# Redesigning a minibinder for a Myxococcota kinase

The target was a serine/threonine protein kinase from Myxococcota.

Target sequence: MTTAPDKIGPYEVLERISAGGMAEVYKAKLTGADSFERLVAIKRILPHIARDPNFIAMFQAEAKLAVQLQHGNIAQIYQLGRQDDAFYIALEYVEGRDVGALLDLHQKAGKSLPLAQACYIITRCAEGLDYAHNKKSDDGKPLNIIHRDISPPNILISYEGEVKLIDFGLAKATSSSVQTQAGVIKGKLAYMSPEQVRGAPLDARSDVFALGIVFFELLTGRRLFRRDSDIETFESVRQCKVPRPSEVNPAIPAPLEHILLRSLARSLDDRYPSAAALAEALREFVFTHQLRYRGDQLGAWMRQIFRKN

Starting minibinder: MSKEEEREEERRRFRKLMKHMFKVMLEEVKEKGDDLEKVKQIIKNWRRKFKEIYNEYKMAMLALS

In silico complex, binder last:
Amino acid sequence: MTTAPDKIGPYEVLERISAGGMAEVYKAKLTGADSFERLVAIKRILPHIARDPNFIAMFQAEAKLAVQLQHGNIAQIYQLGRQDDAFYIALEYVEGRDVGALLDLHQKAGKSLPLAQACYIITRCAEGLDYAHNKKSDDGKPLNIIHRDISPPNILISYEGEVKLIDFGLAKATSSSVQTQAGVIKGKLAYMSPEQVRGAPLDARSDVFALGIVFFELLTGRRLFRRDSDIETFESVRQCKVPRPSEVNPAIPAPLEHILLRSLARSLDDRYPSAAALAEALREFVFTHQLRYRGDQLGAWMRQIFRKN
Amino acid sequence: MSKEEEREEERRRFRKLMKHMFKVMLEEVKEKGDDLEKVKQIIKNWRRKFKEIYNEYKMAMLALS
Repeated sequence: MTTAPDKIGPYEVLERISAGGMAEVYKAKLTGADSFERLVAIKRILPHIARDPNFIAMFQAEAKLAVQLQHGNIAQIYQLGRQDDAFYIALEYVEGRDVGALLDLHQKAGKSLPLAQACYIITRCAEGLDYAHNKKSDDGKPLNIIHRDISPPNILISYEGEVKLIDFGLAKATSSSVQTQAGVIKGKLAYMSPEQVRGAPLDARSDVFALGIVFFELLTGRRLFRRDSDIETFESVRQCKVPRPSEVNPAIPAPLEHILLRSLARSLDDRYPSAAALAEALREFVFTHQLRYRGDQLGAWMRQIFRKN
Repeated sequence: MSKEEEREEERRRFRKLMKHMFKVMLEEVKEKGDDLEKVKQIIKNWRRKFKEIYNEYKMAMLALS
């Protein structure tokens, strides 16, 4: 285990948040003019990985696309940096918990999320995805940004109720979390679309499917495709046999079940054509069922269930 | 379970998964039979996926070292 450095570029390191096989993540700060302080997260590429020029070229290309994304539901990337022979990304620090922690908390209590919170979280994610999917270069050409790794660890919820997507393709290596030590391949397979497990070309609808997996798990408290073995998980995704959500959680209304099942359609042509279409369906549902929810309510709820002020 | 036992278990899982994926690829190729262009595309897609899974395996083994 290496000791955390005092600084990374202009950023003062406050603590190590996580460590993985390819990168370490730090909480840090930047003090600007007039004593303004900005908390940041620093993702630093481990030195032995940083010496591979093919990996670094790929990493830099992906990061240059992601830095162009500026949206309230996407964690902002502030800069790519280099110090000595280390590469790092400085990005928005989100003080809160990921959806994985949220799911674990509810599963331990034998509960699913309330409908309003689940719909709110997924709608915010779909809005962030739609923004990224439609991002264009300065000369008007599509950037074709697809997340490719929508999963509970990559959705952050702040204690103020912000919902933020992270790691748009940047952490294609193993996510660093205690729960991914063994069975890493199985964990990643469980949040893929049917086309993705076959190595077929992906598009925006692949992210819609992955978000549907998270939505199912929020609404039911159950894993959708994850099984005991890699092969069983692979086949579960490939076959795309989705249990009827209302049979797992009878509180799920039929219109919401329809939205969820359409997001999880095996065929691209049967799926929502865009994240925007999914977001619109959810907004209509919550309006007609009096389930509208606000960010400040999500923040208060997050502070309550994780015992924060 | 020791780290070496965990690495051996991960190696076994990887080999089984790769063997299964190869079988699925062969089934897809057989299904498209005479359509040479579709067969080429299927093989290209699966080669991409095999490389991806191999890279994930390498990362898992590094984390267990």

Every structure and outcome here was predicted by computer, and none was measured in an assay.

## The second helix and target Met22

Our first mutant was p.Met59Thr, late in the binder's second helix, where the methionine lay against target Met22. It was predicted to bind far more weakly than the starting design, which remained the incumbent. The mutant could not be placed on the target with any certainty, so there were no new contacts to inspect. Threonine, being short and branched, probably lacked methionine's nonpolar reach and may also have suited the helix less well.

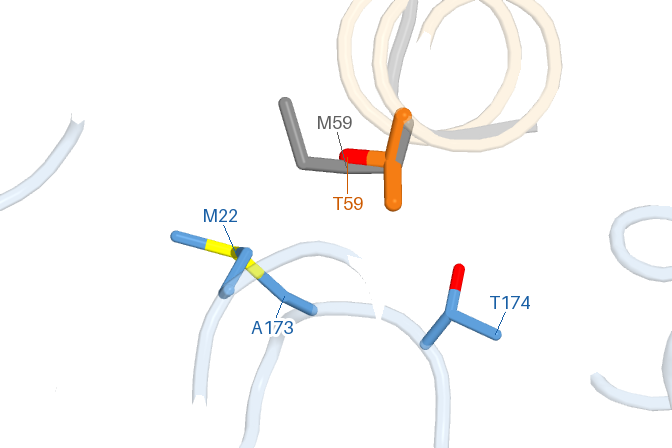
The p.Met59Thr mutant laid onto the earlier design's pose, with the old side chain in gray, the new one in orange, and target Met22, Ala173 and Thr174 in blue. Dashes in these pictures mark polar contacts in a single prediction; the discussion ignores those that don't recur across predictions.

## Along the second helix to the tail

Further back along that helix came p.Lys49Phe. The lysine had hydrogen-bonded to the backbone of target Gln196 and rested against Val197 and Gly199. This mutant was a far better predicted binder and became the incumbent, so Phe49 was carried forward.

The ring settled among target Met192, Gln196, Val197 and Phe234, and binder Glu52 picked up a hydrogen bond to target Gln196. Meanwhile, binder Glu28 and Trp46 lost their contacts with target Arg198, and binder Ile53 left target Ile185. Covering this largely greasy patch with a nonpolar side chain, in place of a charged one, apparently outweighed those losses.

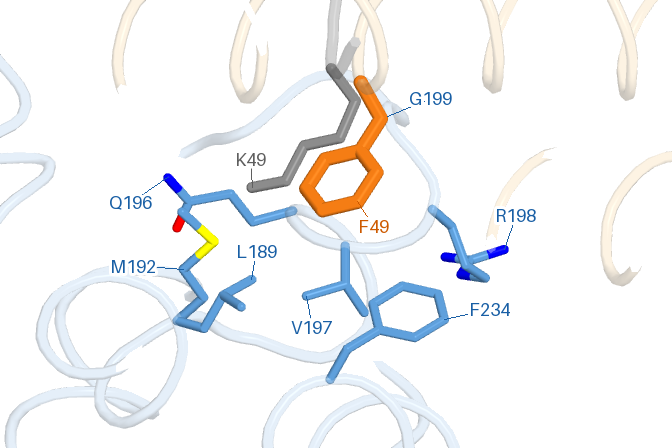
The p.Lys49Phe change beside target Met192, Gln196, Val197, Gly199 and Phe234.

One helical turn earlier, p.Asn45Tyr replaced an asparagine that touched target Gly199. The change was predicted to be harmless but no improvement, and the incumbent stayed. Tyrosine stretched across target Gly199, Ala200 and Pro201, and binder Glu56 gained a salt bridge with target Lys188. Perhaps the ring remained too exposed on this loop for the broader contact to matter.

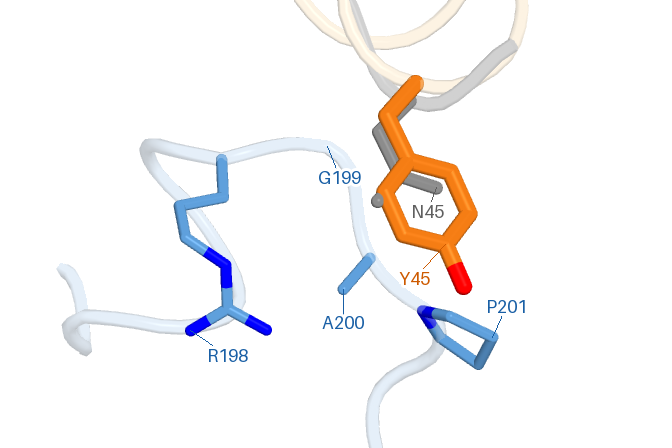
The p.Asn45Tyr change with target Arg198, Gly199, Ala200 and Pro201.

At the binder's C-terminal tip, p.Ser65His altered a serine that only grazed target His48. Predicted binding was essentially unchanged, and the serine was kept. The histidine found no lasting partner, as one might expect of a residue on a loose chain end.

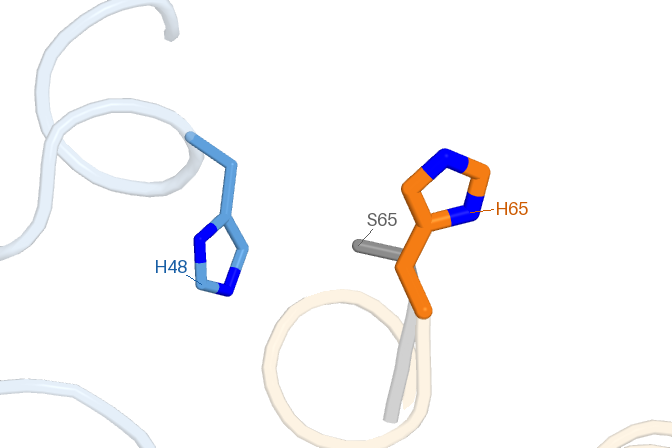
The p.Ser65His change near target His48.

Back in the second helix, p.Trp46Val exchanged a tryptophan that leaned on target Phe234 for a small, branched residue. This was expected to reduce affinity sharply, and it was set aside.

Valine merely brushed target Gly199. Binder Arg48 and Glu52 lost their hydrogen bonds to the target, and binder Phe49 lost touch with target Gln196. New contacts from the first helix, including a salt bridge from binder Glu28 to target Arg198, did not compensate. The large indole had probably both covered target Phe234 and kept the neighbouring binder residues seated.

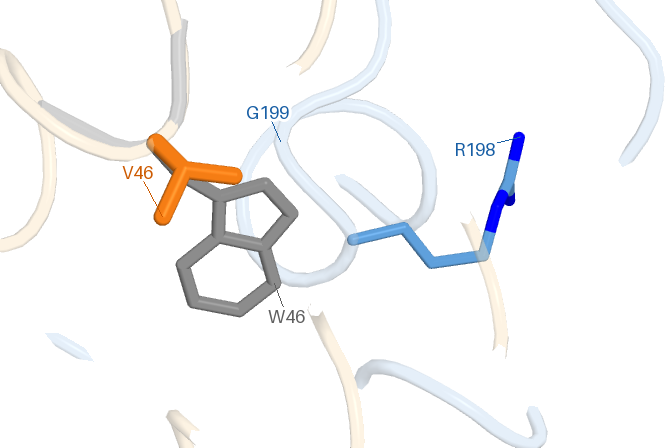
The p.Trp46Val change near target Arg198 and Gly199, with the old binder laid onto the new pose.

With p.Phe49Trp, a larger ring replaced the one lying among target Met192, Gln196, Val197 and Phe234. The mutant was predicted to bind about as tightly as the incumbent, which held its place. Tryptophan retained those partners and also reached target Leu189. The patch seemed to have room for extra bulk without rewarding it.

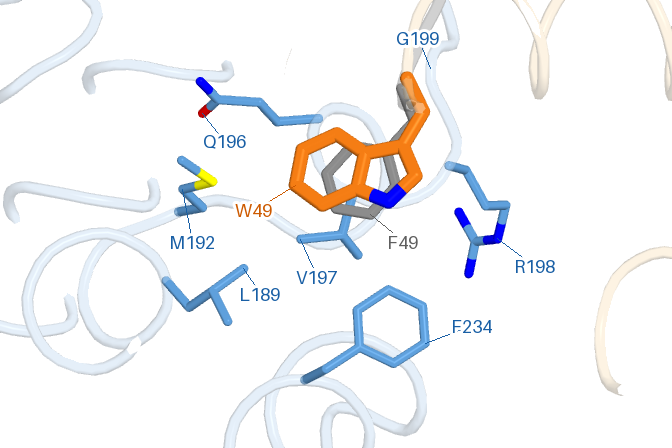
The p.Phe49Trp change among target Leu189, Met192, Gln196, Val197 and Phe234.

Two turns along, p.Glu56Trp replaced a glutamate that lay alongside target Lys188. The predicted effect was neutral, so the change was not adopted. The indole touched both Lys188 and Met22 of the target, but binder Glu52 lost its hydrogen bond to target Gln196, and binder Leu64 parted from target Gln181. The gain and the losses may simply have cancelled.

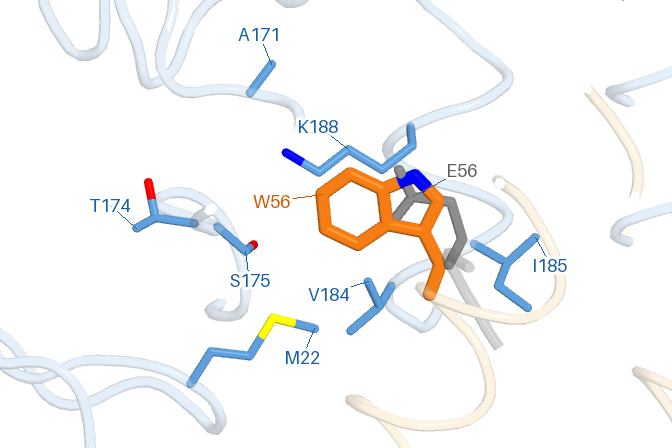
The p.Glu56Trp change with target Met22, Val184, Ile185 and Lys188.

What about position 49 with no ring? The mutant p.Phe49Ile put an aliphatic side chain where phenylalanine had met target Met192, Gln196, Val197 and Phe234. It was a comparable predicted binder, and Phe49 stayed.

Isoleucine contacted target Met192, Val197 and Gly199. Around it, binder Glu52 reached target Met192, and binder Ile53 reached target Ile185 and Leu189. This suggested that nonpolar character mattered more than aromaticity, with neighbours helping to cover the patch.

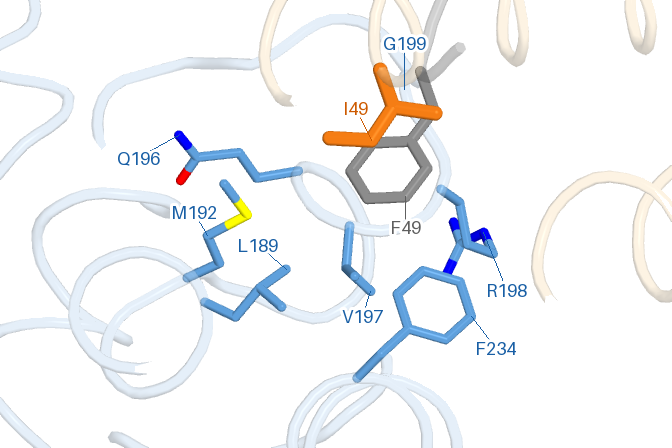
The p.Phe49Ile change beside target Leu189, Met192, Val197, Gly199 and Phe234.

Next door, p.Arg48Ile replaced an arginine that hydrogen-bonded to the backbone of target Gly199. The change was predicted to be harmless, with no gain to displace the incumbent. Isoleucine sat against the same glycine without the bond, and binder Leu62 lost contact with target Ile49. The hydrogen bond was apparently dispensable, perhaps because water could serve that backbone equally well.

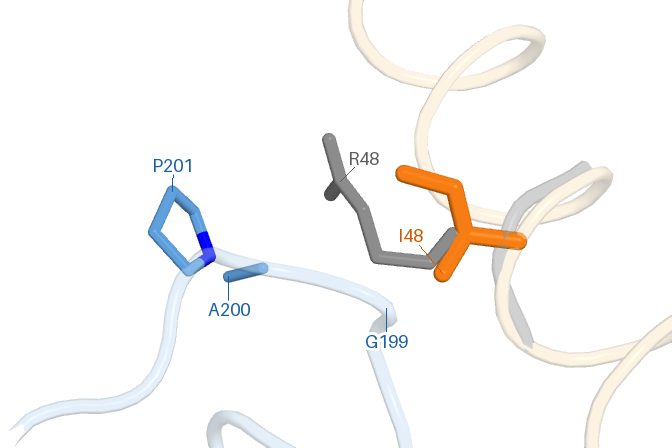
The p.Arg48Ile change next to target Gly199, Ala200 and Pro201.

Then p.Phe49Tyr added a hydroxyl to the ring that touched target Met192, Gln196, Val197 and Phe234. This mutant was a far poorer predicted binder than the incumbent and was dropped.

Tyrosine held on to only target Val197 and Phe234, and binder Leu64 came away from target Gln181. Size alone was an unlikely cause, since tryptophan had fitted. More plausibly, the hydroxyl at the ring's tip would have had to shed water without finding a partner, and so disturbed the fit.

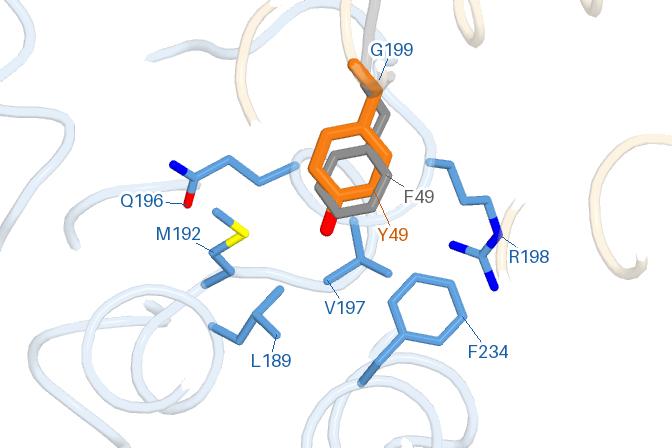
The p.Phe49Tyr change with target Met192, Gln196, Val197 and Phe234.

In p.Trp46Gln, a flexible polar side chain took over from the tryptophan resting on target Phe234. The change was predicted to be very harmful, and the incumbent stood.

Glutamine hydrogen-bonded to the backbone of target Val197 and Arg198 and touched Gly199, but it missed Phe234. Binder Arg48 lost its backbone bond and came near the like charge of target Arg148, while binder Leu64 left target Gln181. Together with the valine result, this implied that position 46 needed a broad nonpolar surface, for which new hydrogen bonds were no substitute.

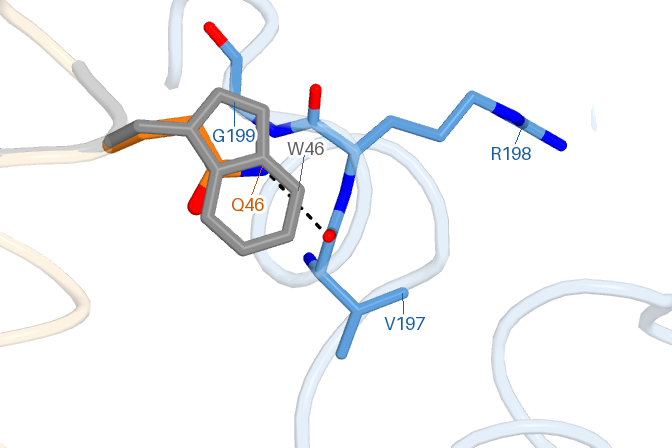
The p.Trp46Gln change near target Val197, Arg198 and Gly199, with the old binder laid onto the new pose.

## The first helix and target Ala182

Over on the binder's first helix, p.Glu10Ala shortened a glutamate that made only glancing contact with target Gln181, Ala182 and Ile185. The change was expected to enhance affinity, and this mutant became the incumbent, carrying both Ala10 and Phe49.

Alanine fitted against target Ala182. A turn away, binder Glu6 now met target Thr180 and Gln181 and hydrogen-bonded to the latter's backbone. Removing a long, charged side chain probably let the helix sit more snugly, and alanine's preference for helices may have helped.

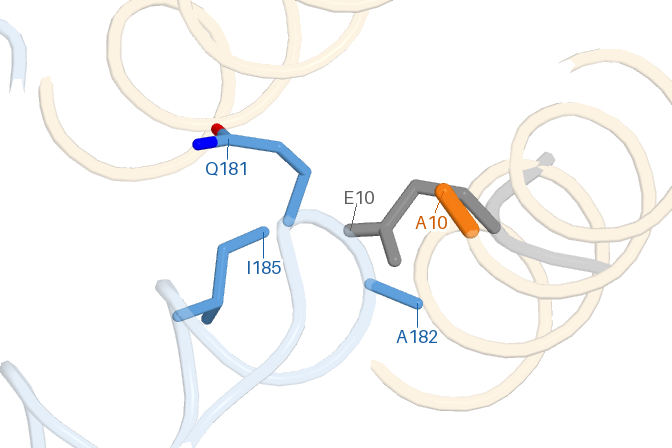
The p.Glu10Ala change facing target Gln181, Ala182 and Ile185.

The adjacent change, p.Glu9Ile, replaced a glutamate already lying against target Ala182. Expected affinity stayed about level with the new incumbent's, so Glu9 remained. Isoleucine touched the same alanine, while binder Arg13 lost its close packing with target Asp230. With no new surface covered, a greasier side chain seemed to have little to offer.

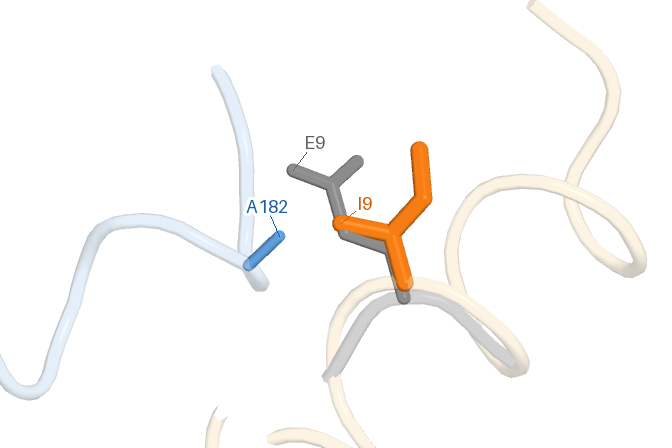
The p.Glu9Ile change beside target Ala182.

## The second helix and target Asp52

Late in the second helix, p.Lys58Arg replaced a lysine that had no consistent contact with the target. It was predicted to be neither helpful nor harmful, and it was not kept. Arginine did form a salt bridge with target Asp52, but such a pair at the rim may have barely repaid the cost of shedding water and immobilizing a long side chain.

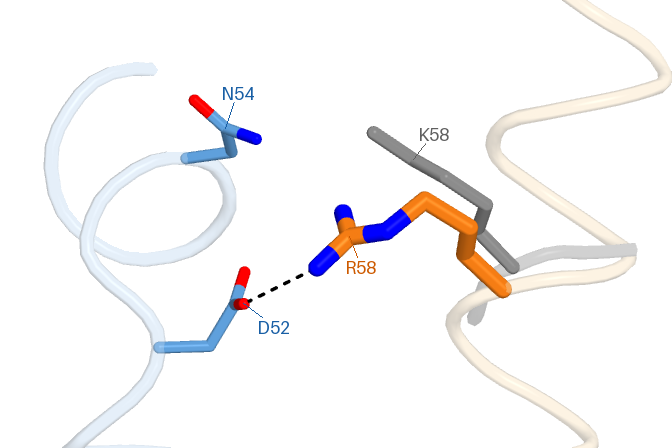
The p.Lys58Arg change with target Asp52 and Asn54.

## The whole interface

The best design overall combined p.Glu10Ala with p.Lys49Phe. It was predicted to bind far more tightly than the start, and its interface was modelled with confidence.

Final sequence: MSKEEEREEARRRFRKLMKHMFKVMLEEVKEKGDDLEKVKQIIKNWRRFFKEIYNEYKMAMLALS

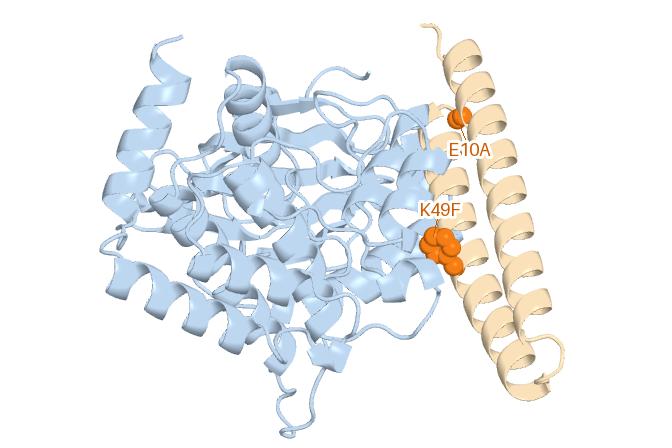
The whole final complex, with the target in pale blue, the binder in pale orange, and the side chains changed by p.Glu10Ala and p.Lys49Phe as orange spheres.

So what did this target want from a binder? The predictions favored nonpolar cover around target Met192, Val197 and Phe234, supplied by a bulky tryptophan at binder position 46 and by phenylalanine, tryptophan or isoleucine at 49. They also favored methionine at binder position 59, against target Met22, and a small alanine at 10, against target Ala182. Binder Leu17, His20 and Met21 bordered target Phe234 too, though their preferences went untested.

The choices to avoid, according to the predictions, were lysine or tyrosine at 49, a smaller or polar residue at 46, and threonine at 59. The changes tried at binder positions 9, 45, 48, 56, 58 and 65 made little difference, even when they added contacts. Above all, the predictions favored keeping the target's nonpolar surfaces closely covered, with charges and hydroxyls kept out of the patch beside its Phe234.